Substitutions in an antibody Fv against an ASCH domain-containing protein

This site on an ASCH domain-containing protein mixes acidic side chains with hydrophobic strand residues and exposed backbone. An antibody must cover the nonpolar surface while accommodating charges and hydrogen-bonding groups that would otherwise face water. All structures and binding effects here are computed, not measured.

Target: MNILTLSIKQKYFDEILAGKKTHEYREIRPTNAKKYITYLCGGKEYPADAELPEEGEAELKPIKYDAIKLLTGAYTGKRPYIIVEVKNAEAVILTDENGNDIVYEHQGEEYLAAQMDYTLGKILEKHID

Starting Fv: VH: EVQLVESGGGLVQPGGSLRLSCAASGFSFSSYKMNWVRQAPGKGLEWVGQIVNKLSDYTTHYAESVKGRFTISRDDSKNSLYLQMNSLKTEDTAVYYCARGSNLMQPGIRYWGQGTTVTVSS VL: DIVMTQTPLSLSVTPGQPASISCKSSQSLLTKSGKNRLNWVLQKPGQSPQRLIYEASNRFSGVPDRFSGSGSGTDFTLKISRVEAEDVGVYYCMQTYQLLTFGQGTKLEIK

Structure prediction before any mutation:
């Protein structure tokens, strides 16, 4: 079982427990992209922080996780958590209200703004005290 | 592999209507904005419009030449893009291509379909 | 709207000789990060368009080394160092800075 570990605010943690929140969105940035996606380029998968071939194109590919471990509470002591099934994962490229790509800069390079959209399933484990 | 296949072209009289479809496969269709591009006989390429993805509320943008007459829509559950063309004019005669927008690392149009032909004639 | 102007509109070249195509935009295509939102596309006779160059100077996978792109801001150039018979077709520049706009196209023929 491949599990992604993330921190989440108590409000959203409670909404997942209550079955009110069925999607988890996470912004993809150059500093965190490695945990969410790979790039398929020329038939080979590359980590998101790898140097890609200079020529060619890369297809964005979400990393397959079976579940997400969501931690809440303060970092001191034992943090409450749940493990929630992932039914689907999509990376969504964002656009502004005028239909243009949203771009941000990191270390002199441009990156398109994107978000992970995780569709949540059933709660597999609860560790709430 | 990425594939885009247009259909629905045909012969129609001025003032008529026609609906084009584009079937997509080999990529996560719902993640991308999609474009229509056309080419009149003996002429250059002309961007027709685009539709963005669900997270950006499926907003649409059109070239001035088609605004108010054409409507772009999509059905992500069917991996399909559509172009509804109303009040057709002879100058709308063209091959119509669907095209996929940017990926995360490389902006611009990456993939083109084979095209479908629309002829607007009396 | 950004207007893209190509010159020449037609070009007849002896095989093995170089070719050069100019593309000018009505406003700068240079982003704050120093990237140019300019692509080159080739349409061979009877075919759908195919990608050649992105961000003014980068070749797509499978594009021969004889194709090169240059320029920045408002002025861009596509060069073919030695034209081959398979290079026949219509070349378009395309801006992606604000929606999409194509140049008029440059028809390349072998004489």
């Amino acid at each position: 079982m491949n599990i992604l570990t993330l921190s989440i605010k108590q409000k959203y943690f409670d909404e997942i427990l209550a079955g009110k929140k069925t999607h988890e969105y996470r912004e993809i940035r150059p500093t965190n992209a490695k945990k969410y996606i790979t790039y398929l380029c020329g038939g080979k998968e590359y980590p998101a922080d790898a140097e890609l071939p200079e020529e060619g194109e890369a297809e964005l590919k979400p990393i397959k996780y079976d579940a997400i471990k969501l931690l809440t509470g303060a970092y001191t002591g034992k943090r409450p958590y749940i493990i929630v099934e992932v039914k689907n994962a999509e990376a969504v490229i964002l656009t502004d209200e005028n239909g243009n790509d949203i771009v941000y800069e990191h270390q002199g390079e441009e990156y398109l703004a994107a978000q992970m959209d995780y569709t949540l399933g059933k709660i597999l484990e609860k560790h709430i005290d | 592999e990425v594939q885009l296949v247009e259909s629905g072209g045909g012969l129609v009289q001025p003032g008529g209507s026609l609906r084009l479809s584009c079937a997509a496969s080999g990529f996560s269709f719902s993640s991308y904005k999609m474009n229509w591009v056309r080419q009149a006989p003996g002429k250059g390429l002309e961007w027709v419009g685009q539709i963005v993805n669900k997270l950006s509320d499926y907003t649409t943008h059109y070239a001035e030449s088609v605004k108010g007459r054409f409507t772009i829509s999509r059905d992500d559950s069917k991996n399909s893009l559509y172009l509804q063309m109303n009040s057709l004019k002879t100058e709308d005669t063209a091959v119509y291509y669907c095209a996929r927008g940017s990926n995360l690392m490389q902006p611009g149009i990456r993939y083109w379909g084979q095209g479908t032909t629309v002829t607007v004639s009396s | 709207d950004i207007v893209m102007t190509q010159t020449p509109l037609s070009l007849s070249v002896t095989p093995g000789q170089p070719a050069s195509i100019s593309c000018k935009s009505s406003q700068s295509l240079l982003t704050k990060s120093g990237k140019n939102r300019l692509n080159w596309v080739l349409q061979k006779p009877g075919q759908s368009p195919q990608r050649l160059i992105y961000e003014a100077s980068n070749r797509f996978s499978g594009v021969p080394d004889r194709f090169s792109g240059s320029g920045s801001g408002t002025d861009f150039t596509l060069k073919i160092s030695r034209v081959e018979a398979e290079d026949v077709g219509v070349y378009y520049c395309m801006q992606t800075y604000q929606l999409l706009t194509f140049g008029q196209g440059t028809k390349l023929e072998i004489k």

HC and LC mark the antibody's heavy and light chains, each numbered sequentially; residues without a prefix belong to the target.

Trial 1 makes HC L104->W in CDR-H3, where leucine lies against Y39, L60 and L112. This is predicted to improve binding greatly, and the variant becomes the current lead. Tryptophan keeps those neighbors, adds I28, R29, P30, I37, I93, Y111 and A114, and forms a backbone hydrogen bond with L112. The indole probably fills a largely hydrophobic pocket that leucine only partly occupies.

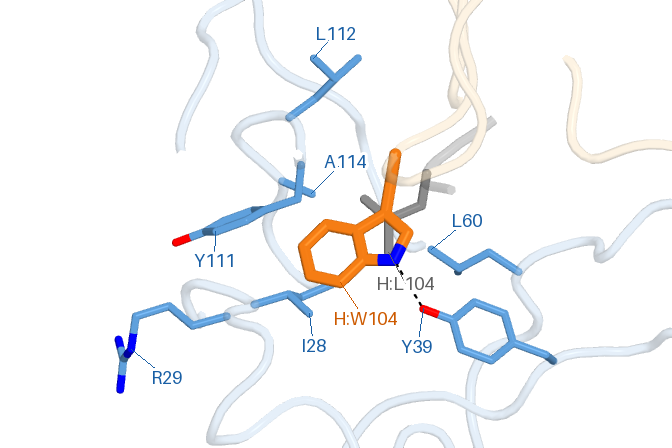
HC L104->W among I28, R29, Y39, L60, Y111, L112 and A114, with the old side chain gray, the new one orange and target residues blue. These views use one predicted model apiece and draw its polar contacts as dashes; the text counts only contacts that most of the models share.

Trial 2 combines HC V52->I/LC S33->N. The CDR-H2 valine touches T95, while the CDR-L1 serine contacts E105 and hydrogen-bonds to E110. The pair is far inferior to the current lead by the score. No reliable complex emerges; both sites may have little spare room, but neither substitution can be singled out.

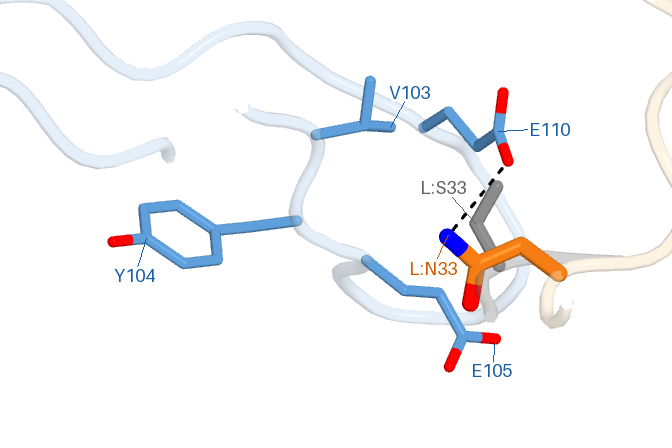
LC S33->N near V103, Y104, E105 and E110.

Trial 3, HC V52->H/HC Q106->Y, replaces the valine beside T95 and a CDR-H3 glutamine that hydrogen-bonds to the A58 backbone. Together they are predicted to impair binding severely. The pose is uncertain, so crowding by the rings or loss of that bond remains conjecture.

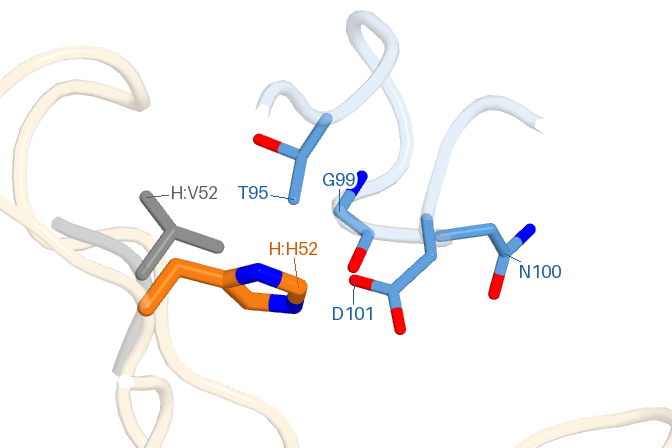
HC V52->H near T95, G99, N100 and D101.

Trial 4 tests HC L55->F in CDR-H2, where leucine rests on Y25, V92 and L94. By the score, it is inferior. Phenylalanine additionally reaches Q115 and D117, but HC N53 loses contact with V92 and HC Y32 with I93. The ring may displace its neighbors, outweighing new salt bridges elsewhere.

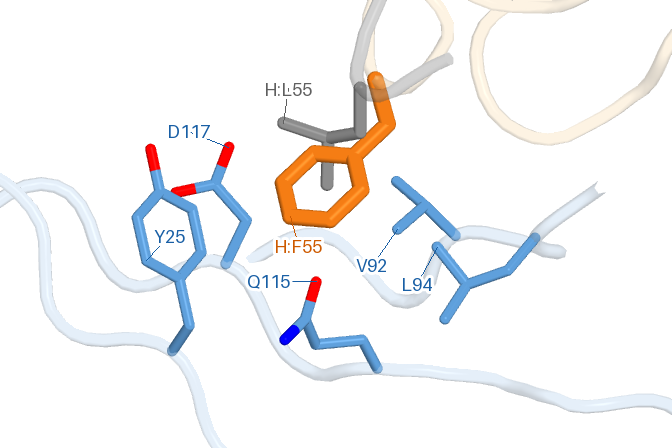
HC L55->F with Y25, V92, L94, Q115 and D117.

Trial 5, HC S31->N/HC L55->Y, changes the same leucine and a CDR-H1 serine that hydrogen-bonds to the backbone of A91 and I93. The combination is predicted to impair binding greatly and gives no dependable pose. Aromatic bulk may again fit poorly, although the asparagine could also be responsible.

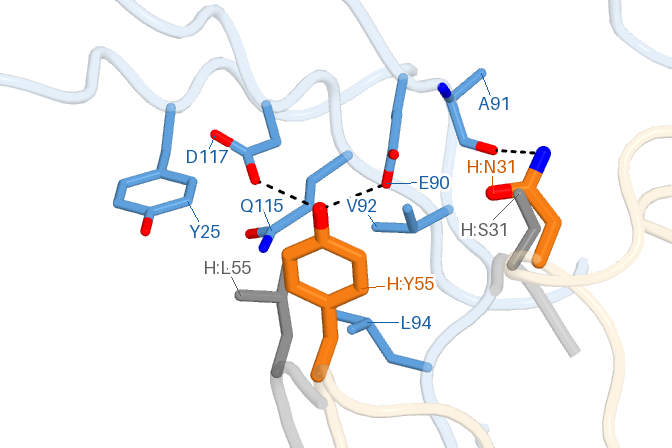
HC S31->N/HC L55->Y with Y25, E90, A91, V92, L94, Q115 and D117.

Trial 6 introduces HC P107->Y at a CDR-H3 proline that only grazes E110. The variant is far inferior by the score and cannot be placed confidently on the target. Proline may matter here for loop shape more than for contact.

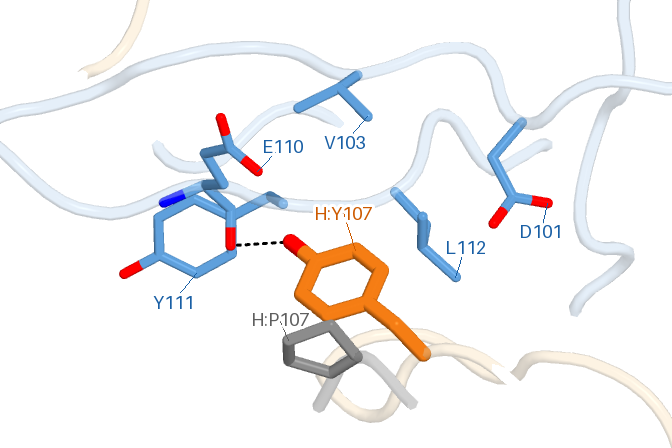
HC P107->Y near D101, V103, E110, Y111 and L112.

Trial 7 makes HC R100->M, replacing a CDR-H3 arginine salt-bridged to E59. The substitution is predicted to impair binding. Methionine finds no lasting partner, and HC W104 loses contact with R29 and I93. Although HC R110 now pairs with E59, the original bridge probably helps seat the loop.

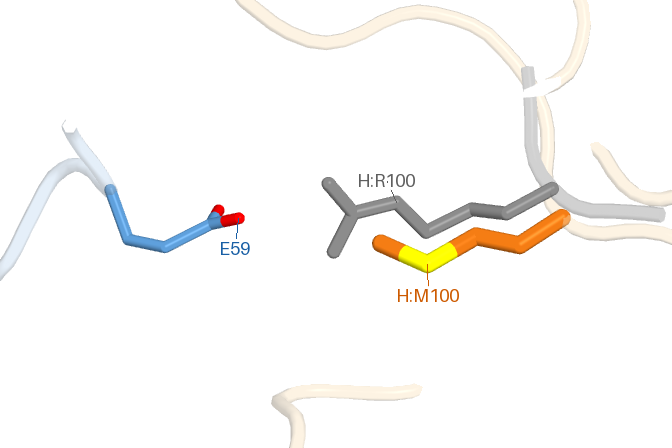
HC R100->M beside E59.

Trial 8 tests HC K54->Y at a CDR-H2 lysine with no persistent target contact. Far superior by the score, this variant becomes the current lead, retaining HC W104. Tyrosine lies against V92 and D117 and hydrogen-bonds to the latter. Its ring and hydroxyl seem well matched to a nonpolar patch bordered by an acid.

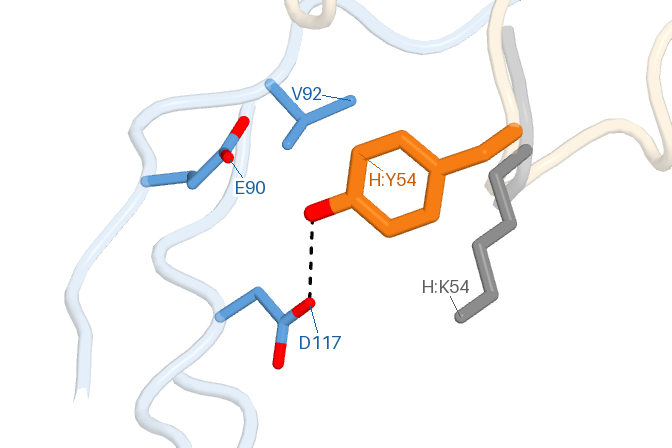
HC K54->Y with E90, V92 and D117.

Trial 9 combines HC Y32->F/HC W104->L. The CDR-H1 tyrosine touches I93 and hydrogen-bonds to E59, while the tryptophan occupies its pocket. The pair is predicted to impair binding sharply. Phenylalanine cannot make that hydrogen bond, and leucine reaches only L60, I93 and L112. Given trial 1, the underfilled pocket probably explains much of the loss; the hydroxyl's share is unresolved.

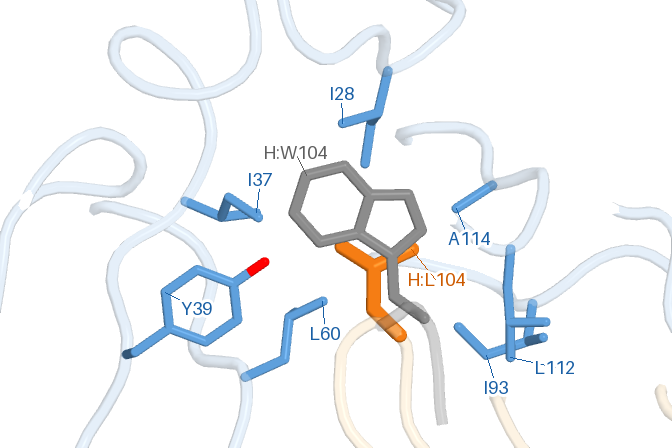
HC W104->L among I28, I37, Y39, L60, I93, L112 and A114.

Trial 10 makes LC L99->R in CDR-L3, where the leucine backbone hydrogen-bonds to N100. Predicted binding is essentially unchanged, and the current lead stays. Arginine merely brushes N100, suggesting that this contact contributes little.

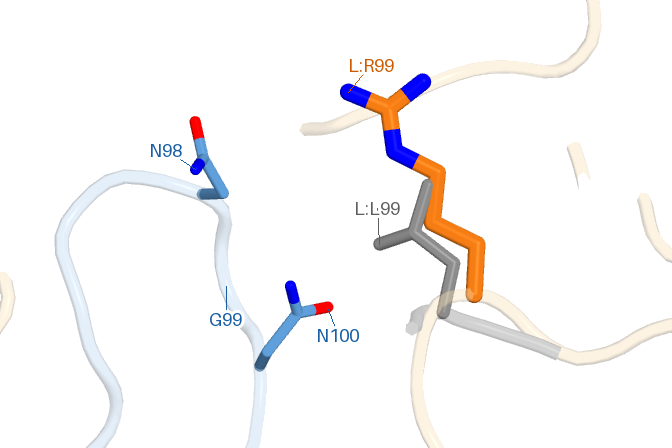
LC L99->R near N98, G99 and N100.

Trial 11, HC P107->R, returns to the proline that skims E110. The result is far inferior by the score. Arginine contacts E110 and hydrogen-bonds to its backbone, gains that do not explain the outcome. As with tyrosine, losing proline's backbone constraint is a plausible cause.

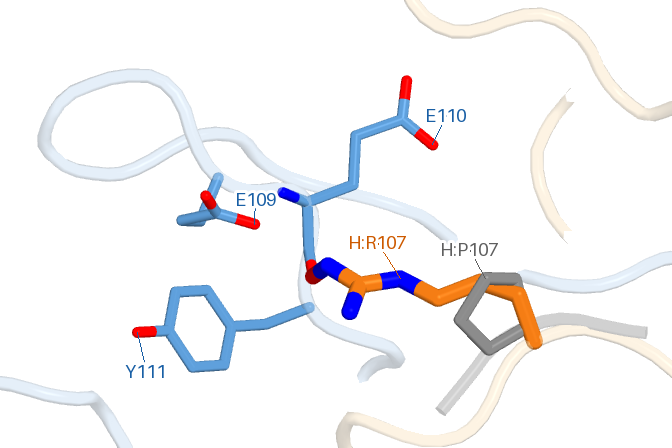
HC P107->R with E109, E110 and Y111.

Trial 12, HC V52->Q/HC W104->L, changes the valine against T95 and the pocket tryptophan. It is predicted to impair binding greatly. Glutamine hydrogen-bonds to T95, but leucine retains only L60, I93, L112 and A114. Reduced pocket filling is again the likely cost, leaving glutamine's own effect unknown.

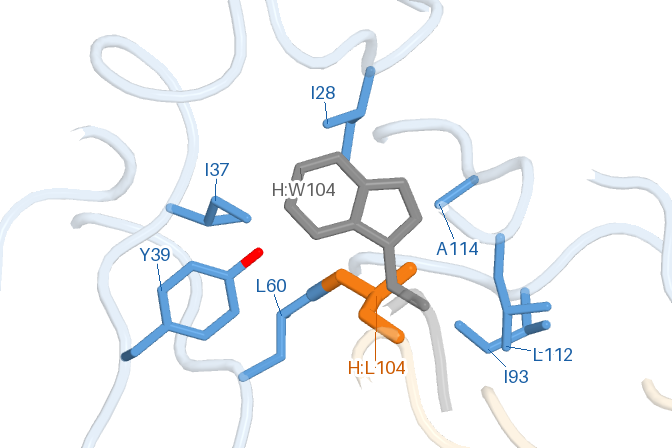
HC W104->L surrounded by I28, I37, Y39, L60, I93, L112 and A114.

Trial 13 places LC K32->I in CDR-L1, where lysine lightly touches V103. The variant is about level by the score and is not carried forward. Isoleucine only skirts V103 and E105, so the position appears too peripheral to reward a hydrophobic side chain.

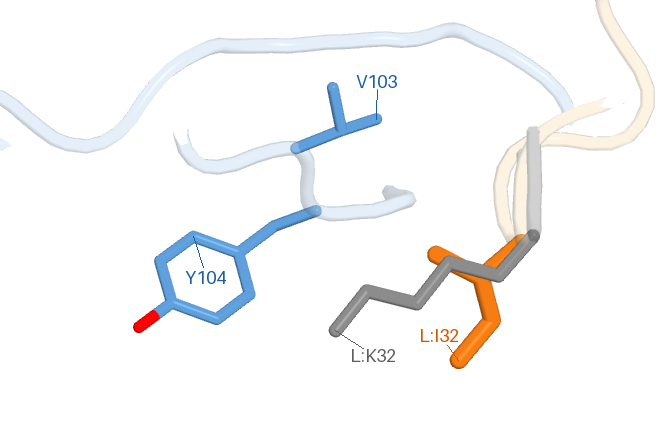
LC K32->I near V103 and Y104.

Trial 14 tests HC S102->D at a CDR-H3 serine in glancing contact with I93, D101 and L112. This is predicted to impair binding severely. Aspartate keeps only a faint contact with L112, and LC R37 no longer rests against D101. A carboxylate so near D101 may be repelled or poorly solvated.

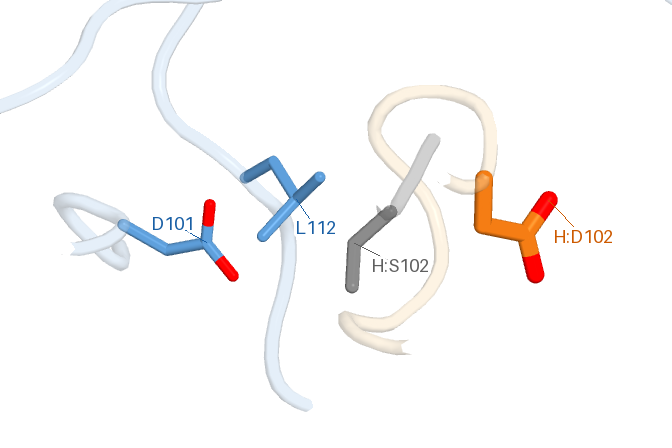
HC S102->D beside D101 and L112.

Trial 15 combines HC L55->P/HC N103->D. In the current lead, the leucine contacts Y25, V92 and Q115, while the CDR-H3 asparagine brushes A58, E59, L60, I93 and L112. The pair is superior by the score, and both substitutions are kept. Proline sits on V92 and L94, and aspartate lies near the like-charged E59. HC S102 gains a hydrogen bond to D101, while HC R110 gains a salt bridge to E59 and a hydrogen bond to the A58 backbone. These bonds or a stiffer CDR-H2 may outweigh the repulsion, but neither substitution is tested alone.

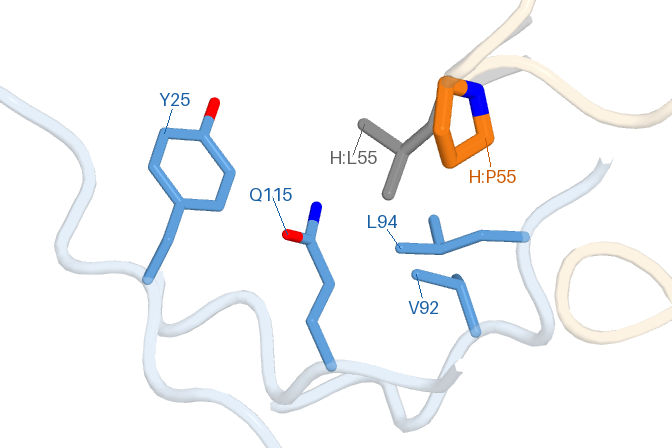
HC L55->P with Y25, V92, L94 and Q115.

The best design overall carries HC K54->Y/HC L55->P/HC N103->D/HC L104->W. It is far superior to the start by the score, with a confidently modelled interface.

Final Fv: VH: EVQLVESGGGLVQPGGSLRLSCAASGFSFSSYKMNWVRQAPGKGLEWVGQIVNYPSDYTTHYAESVKGRFTISRDDSKNSLYLQMNSLKTEDTAVYYCARGSDWMQPGIRYWGQGTTVTVSS VL: DIVMTQTPLSLSVTPGQPASISCKSSQSLLTKSGKNRLNWVLQKPGQSPQRLIYEASNRFSGVPDRFSGSGSGTDFTLKISRVEAEDVGVYYCMQTYQLLTFGQGTKLEIK

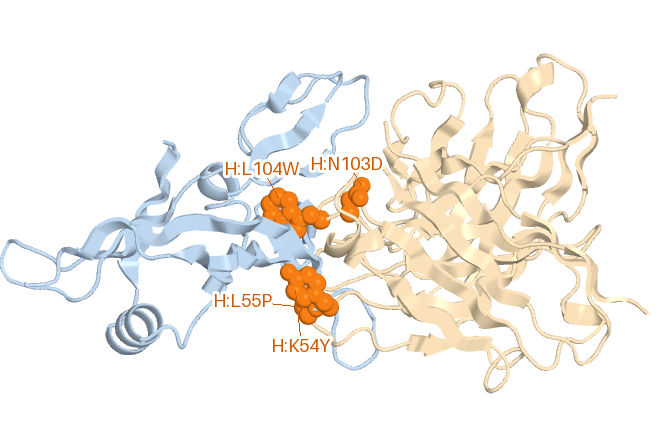
The final complex, with the target pale blue, the antibody pale orange and side chains that differ from the start as orange spheres.

Against this target, the predictions favor tryptophan at HC 104, filling the pocket lined by I28, I37, L60 and L112, and tyrosine at HC 54, spanning V92 and D117. They also favor arginine at HC 100 opposite E59, a small neutral serine at HC 102 and proline at HC 107. Proline at HC 55 and aspartate at HC 103 are supported only as a pair. Around this core, HC S31 and HC N53 hydrogen-bond to the target's strand backbone, while HC K33, LC R37 and LC R51 pair with its acids.

The predictions argue against leucine at HC 104, aromatic bulk at HC 55, an acid at HC 102 and large replacements for HC P107. Valine is the cautious choice at HC 52, although its alternatives appear only in combinations. The substitutions tried at LC 32 and LC 99 leave predicted binding about the same.